Editing a minibinder against a Brevibacillus BC1872 family protein

Target, the BC1872 family protein from Brevibacillus: MTMTEQQIVVTLATKVMGWSKEQIDFLYPAWNPLQNIADAWMIVEKFKTLRETNYLAYLVFYEHIPSSIYAITPRTICDAALEALELVA

Starting binder: RRRARIIREMLIFFDTHFGPEARALGIDLANGTEDDLEAFAARNPDARRIYQALIDMYFPGEQ

Computed backbone of the complex, before any changes:
């Protein structure tokens, strides 16, 4: 099954950021971690906090982040987050 | 040597994602130095936040 861009953004907003549907409806498309590196970095920051509370999710996320700074993009961050959600869900 | 490589990678990264914003401020990140990156981060809050995070990630002894 292939998720649309909107479905990916909503999933990350709810499952990673913990936002309500009302908040998401207000913020999207202005908040878009698939297209904007600053928005994607909010996801990175959220997973960094999980080191203390959900170490498995933290590890899965960081194992899917490219080791080269040049390879880190909004898409690769979102893909890593989706992988972490799939494996711990 | 490692620091220089990582700073160069950061310059390319920030040019990729913030190039137009930097050029609007007269900063050419792709061909710049660490000083240019710091100057841009000082003037762009989103870039500053990411810049600090990458510094902490790759140079943790400099916190």
């Amino acid at each position: 099954m292939t998720m649309t861009e909107q479905q990916i953004v909503v999933t990350l907003a709810t499952k990673v950021m913990g936002w309500s549907k009302e908040q998401i409806d207000f913020l999207y498309p202005a908040w878009n971690p698939l297209q904007n590196i600053a928005d994607a970095w909010m996801i990175v920051e959220k997973f960094k906090t999980l080191r203390e509370t959900n170490y498995l999710a933290y590890l899965v996320f960081y194992e899917h982040i490219p080791s080269s700074i040049y390879a880190i993009t909004p898409r690769t961050i979102c893909d890593a987050a989706l992988e972490a959600l799939e494996l711990v869900a | 040597r490692r620091r220089a490589r990582i700073i160069r990678e950061m310059l390319i990264f920030f040019d990729t994602h913030f190039g137009p914003e930097a050029r609007a401020l007269g900063i050419d990140l792709a061909n710049g130095t660490e000083d240019d990156l710091e100057a841009f981060a000082a003037r762009n809050p989103d870039a500053r936040r990411i810049y600090q995070a990458l510094i902490d990630m790759y140079f943790p002894g400099e916190q």

All structures and binding effects described here come from computation, not from experiment.

1. L54R/Y58W edits helix 3 of the starting binder, the first parent. L54 packs on target W41, while Y58 rests on target I69 and hydrogen-bonds to the backbone of target S67. The pair is predicted to be strongly deleterious, and no reliable pose emerges. Arginine brings charge to a hydrophobic contact, and tryptophan adds bulk while removing the tyrosine hydroxyl. Either could be responsible.

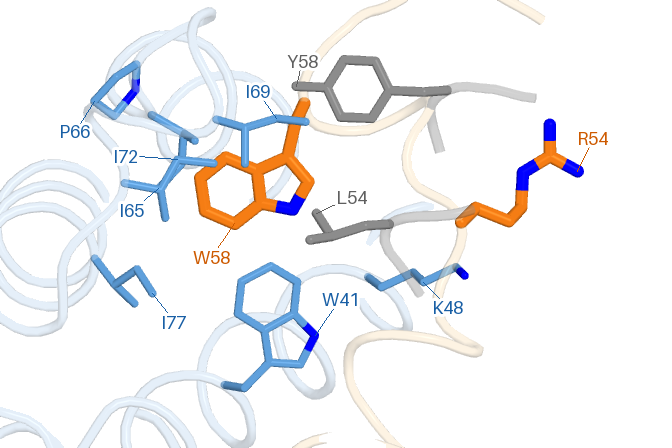
L54R/Y58W laid onto the parent's pose near target W41 and I69, with old side chains gray, new ones orange and target residues blue. Only one of the repeated predictions is pictured each time, with dashes for its possible hydrogen bonds; the description keeps to bonds found in a majority of the models.

2. D46F/I50L also falls in helix 3, where D46 touches target A38 and I50 sits against target I37 and W41. The calculation strongly disfavors this design and cannot place it with confidence. A phenyl ring may be too large beside A38, or leucine, which branches farther from the backbone than isoleucine, may fit poorly.

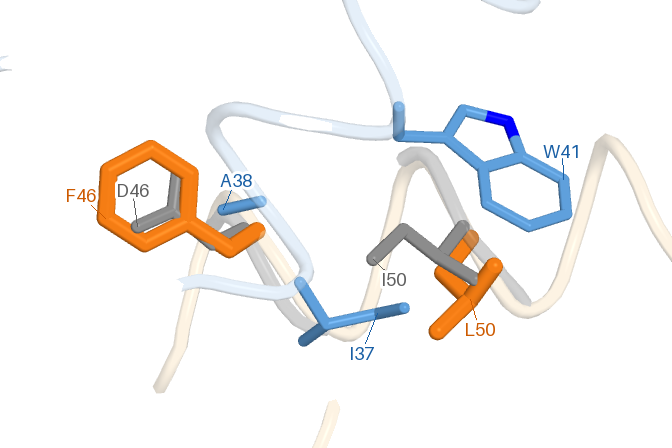
D46F/I50L laid onto the parent's pose, with target I37, A38 and W41.

3. R49A/I50V shortens neighboring side chains. R49 hydrogen-bonds to the backbone of target A38 and both packs and forms a salt bridge with target E45; I50 contacts target I37 and W41. The edits are expected to hurt badly, and the binding mode becomes uncertain. Alanine cannot make arginine's polar bonds and valine offers less hydrophobic surface, so both losses may matter.

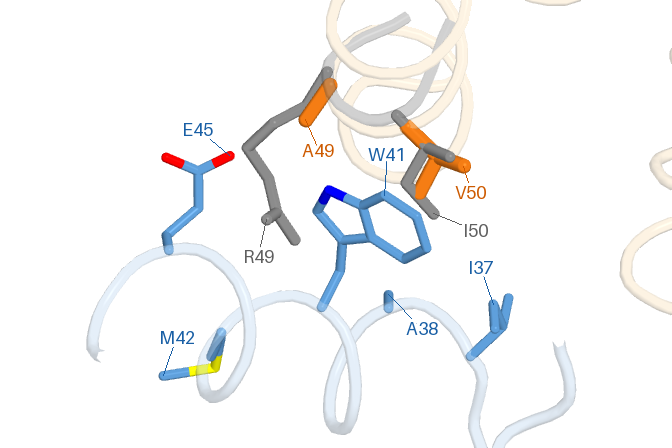
R49A/I50V, with target I37, A38, W41 and E45.

4. I12A/E62D changes a helix 1 residue that packs on target Y70 and a loop residue with no lasting target contact. The result is predicted to be neutral, and the parent stays. A12 still touches Y70, D62 makes no steady contact, and binder R49 stops packing on target E45. Isoleucine's bulk seems dispensable here.

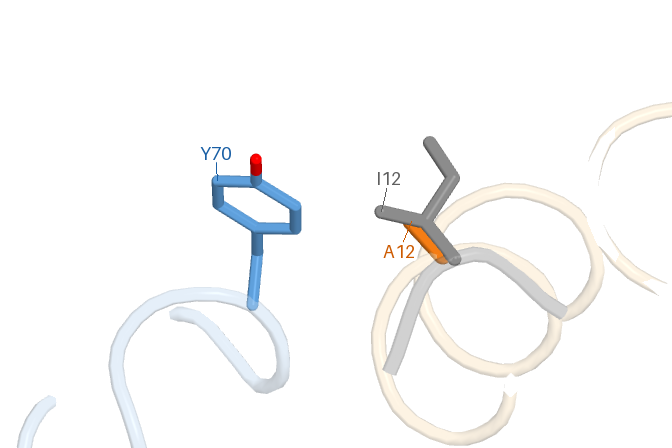
I12A beside target Y70.

5. I6L/F13Y edits helix 1, where I6 grazes target I69 and F13 packs among target I37, I69 and I72. The calculation has no real preference, so the parent is kept. L6 remains marginal, while Y13 retains the packing and adds hydrogen bonds to target W41 and the I72 backbone. Elsewhere, binder D56 pairs with target K48 and binder M57 meets W41, but binder E9 and R49 lose packing. The gains and losses may cancel; new hydrogen bonds also have to repay the cost of shedding water.

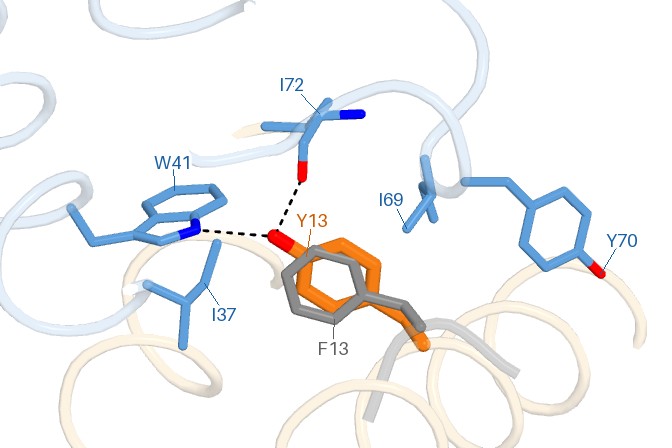
F13Y among target I37, W41, I69 and I72.

6. I6F/E9Y puts aromatic rings near target I69, which I6 only brushes and E9 packs against. This is computed to be unfavorable, with no dependable pose. The rings may crowd this part of helix 1, though there are no contacts to confirm it.

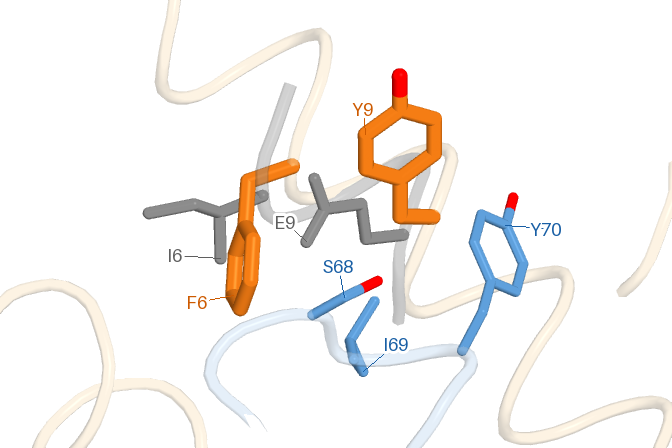
I6F/E9Y, with target S68, I69 and Y70.

7. F13L/L54N changes the binder ring lying on target I37, I69 and I72, and the leucine lying on target W41. The prediction is severely deleterious, and the complex is left unresolved. Leucine is smaller than phenylalanine and asparagine is polar, so both edits plausibly weaken the hydrophobic center of the interface.

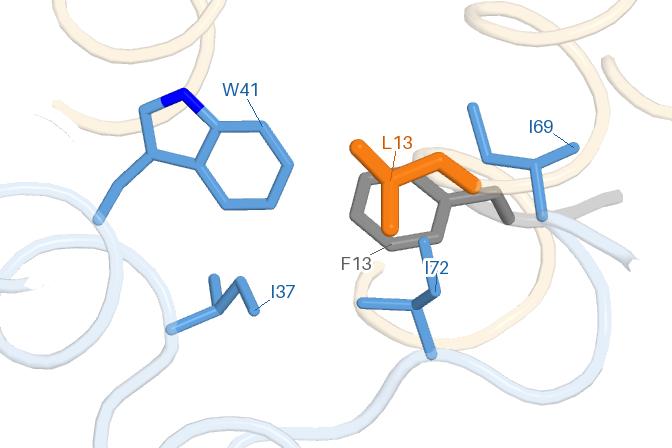
F13L, with target I37, W41, I69 and I72.

8. E9Q/A53F edits both contacting helices: E9 packs on target I69, and A53 on target W41. The calculation strongly favors this design, which becomes the parent. Q9 packs on target I69 and Y70 and hydrogen-bonds to the I69 backbone. F53 extends from W41 to target V44, E45 and K48. Binder F13 now reaches W41 too, although binder Y58 loses its bond to target S67. The new ring probably covers surface that alanine leaves open, including the nonpolar stems of the charged side chains, but this design alone cannot divide the credit.

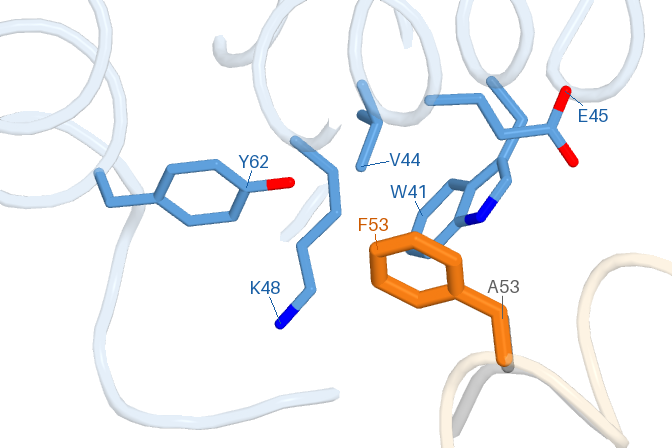
A53F, with target W41, V44, E45 and K48.

9. F13Y/F53S changes the ring on target I37, W41, I69 and I72 and the ring on target W41, V44, E45 and K48. It is expected to hurt greatly. Y13 hydrogen-bonds to W41 and the I72 backbone but leaves I37, and S53 touches only W41. Binder Q9 loses its hold on target I69 and binder H17 its bond to the I72 backbone, despite new contacts from binder D56, M57 and Y58. Since F13Y is tolerated in design 5, losing the ring at 53 is the likelier cause.

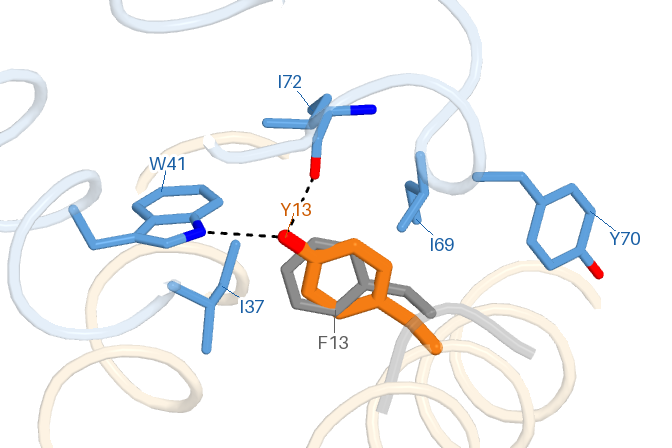
F13Y, with target I37, W41, I69 and I72.

10. F13M/R49M replaces the ring packed on target I37, W41, I69 and I72, along with the arginine bonded to target A38 and E45. The pair is computed to be highly unfavorable and yields no trustworthy pose. Methionine is long and hydrophobic, but it supplies neither a rigid flat face nor a positive charge, and either absence could explain the result.

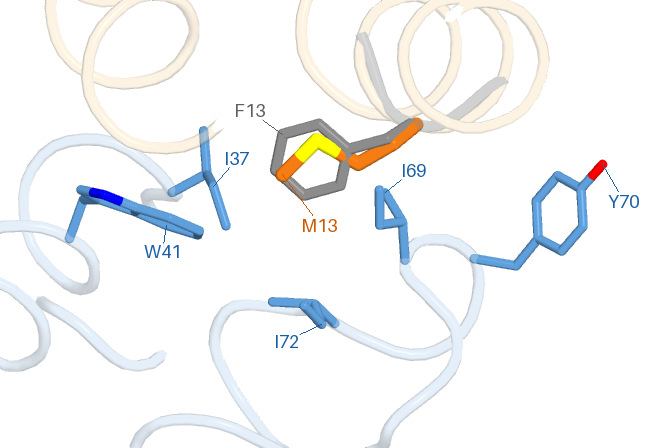
F13M, with target I37, W41, I69 and I72.

11. Q9V/I50F alters Q9, which packs on target I69 and Y70 and bonds to the I69 backbone, and I50, which lies on target I37 and W41. The design is heavily disfavored by the calculation, and its placement is uncertain. Valine has no side-chain group for hydrogen bonding and suits helices poorly, while phenylalanine may overfill the space at 50.

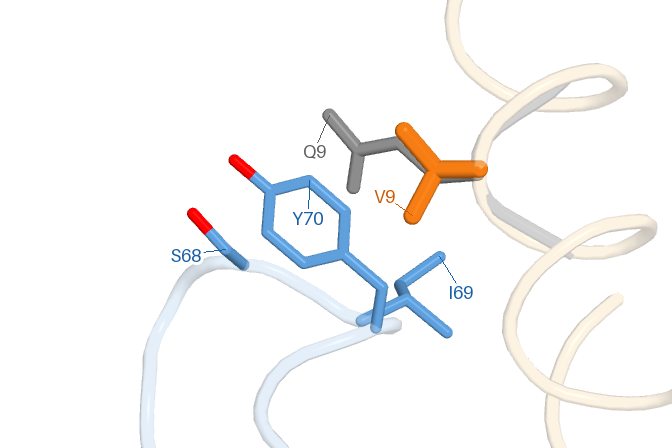
Q9V laid onto the parent's pose, with target S68, I69 and Y70.

12. I12R/Q52K introduces positive charges in place of I12, which packs on target Y70, and Q52, which has no persistent target contact. The pair is predicted to be beneficial and is carried forward as the parent. R12 still packs on Y70, K52 makes no steady contact, and binder D56 gains a salt bridge to target K48. Arginine can lie favorably against an aromatic ring, and the added charge may suit this acidic target. The contacts do not settle which edit matters.

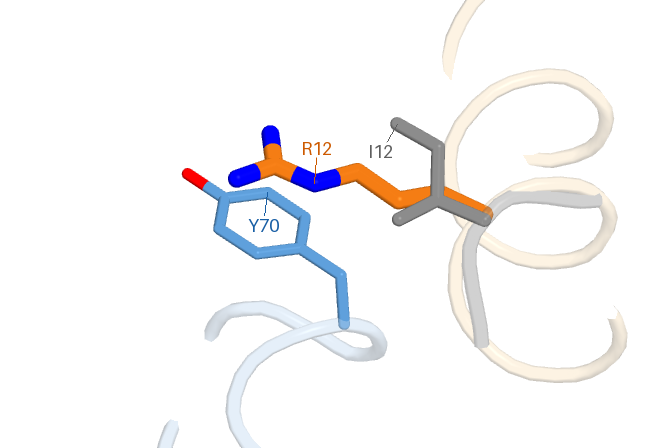
I12R beside target Y70.

13. H17Y/I50M edits H17, which in this parent packs on target I37 and T73 and hydrogen-bonds to the I72 backbone, and I50, on target I37 and W41. The calculation disfavors the change. Y17 keeps I37 and the hydrogen bond but trades T73 for target P74. M50 keeps the same partners, and binder F13 gains target Y70. With so much preserved, the contacts give no clear explanation.

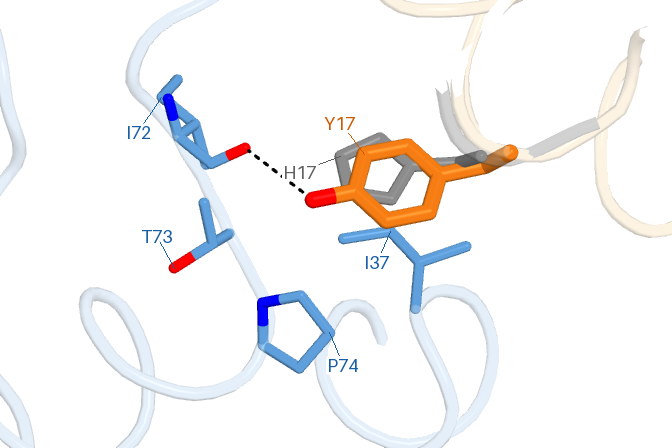
H17Y, with target I37, I72, T73 and P74.

14. R12A/F53Y trims the side chain on target Y70 and adds a hydroxyl to the ring on target W41, V44, E45 and K48. A strongly unfavorable effect is computed. A12 hardly reaches Y70, whereas Y53 keeps its packing and adds a hydrogen bond to target Y62. Losing arginine may undo the gain of design 12, but alanine is no worse than isoleucine in design 4, so a drop this large suggests the hydroxyl also carries a cost, perhaps from burial.

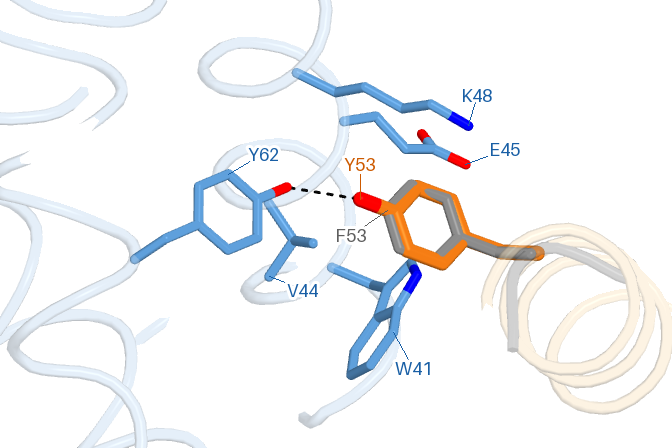
F53Y, with target W41, V44, E45, K48 and Y62.

15. Q9E/F53S restores glutamate where Q9 meets target I69 and Y70, and puts serine where F53 spans target W41, V44, E45 and K48. The edits are expected to hurt substantially. E9 keeps glutamine's contacts, including the backbone hydrogen bond. S53 packs on and hydrogen-bonds to W41 but reaches none of the others, and binder F13 loses W41. As in design 9, the missing ring is the leading suspect, though the negative charge may contribute.

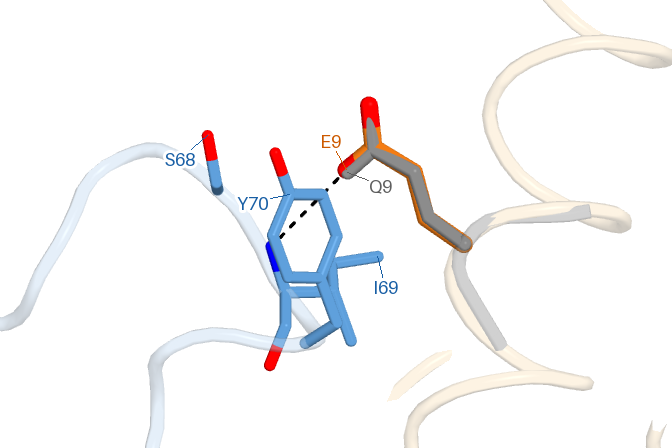
Q9E, with target S68, I69 and Y70.

16. F13G/L54V removes the side chain packed on target I37, W41, I69 and I72 and shortens L54, another partner of W41. This is predicted to be very deleterious, with no convincing pose. Glycine likely leaves a cavity and loosens helix 1, and valine may fall short of W41.

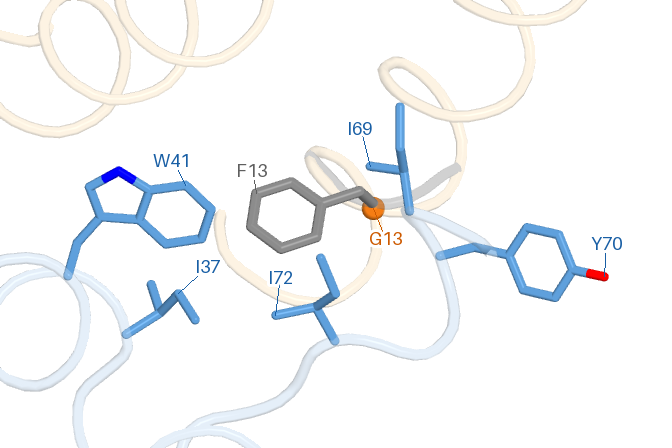
F13G laid onto the parent's pose, with target I37, W41, I69 and I72.

The best binder overall is design 12, which carries E9Q/I12R/Q52K/A53F. The calculation favors it strongly over the start and models its interface with confidence.

Final binder: RRRARIIRQMLRFFDTHFGPEARALGIDLANGTEDDLEAFAARNPDARRIYKFLIDMYFPGEQ

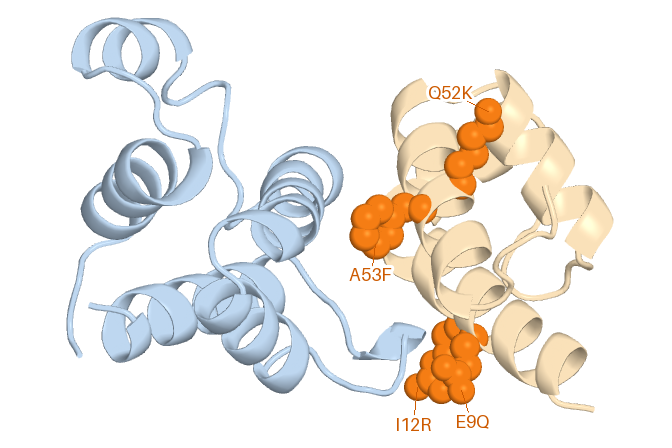
The final complex, with the target pale blue, the binder pale orange and side chains that differ from the start as orange spheres.

The predictions favor a binder that covers the target's hydrophobic patch of I37, W41, I69 and I72 with closely fitting side chains. That means an aromatic ring at binder position 13, where phenylalanine is retained and tyrosine is tolerated in the starting background, with I50 and L54 against target W41. At binder position 53 they favor phenylalanine, reaching on to target V44, E45 and K48.

Around this center, the favored design uses side chains that can both pack and make polar bonds: Q9 at the target I69 backbone, R12 on target Y70, H17 at the target I72 backbone, R49 at target A38 and E45, and D56 opposite target K48. Binder M10 and Y58 on target I69, F18 on target I37 and D46 on target A38 complete the interface.

The calculation disfavors designs with a nonaromatic residue at binder position 13, serine or tyrosine at 53, any tested replacement of R49, I50 or L54, or rings at both 6 and 9. Because the edits come in pairs, these preferences at individual positions remain inferences. Across the designs, extra hydrogen bonds do not make up for lost hydrophobic packing in the predictions.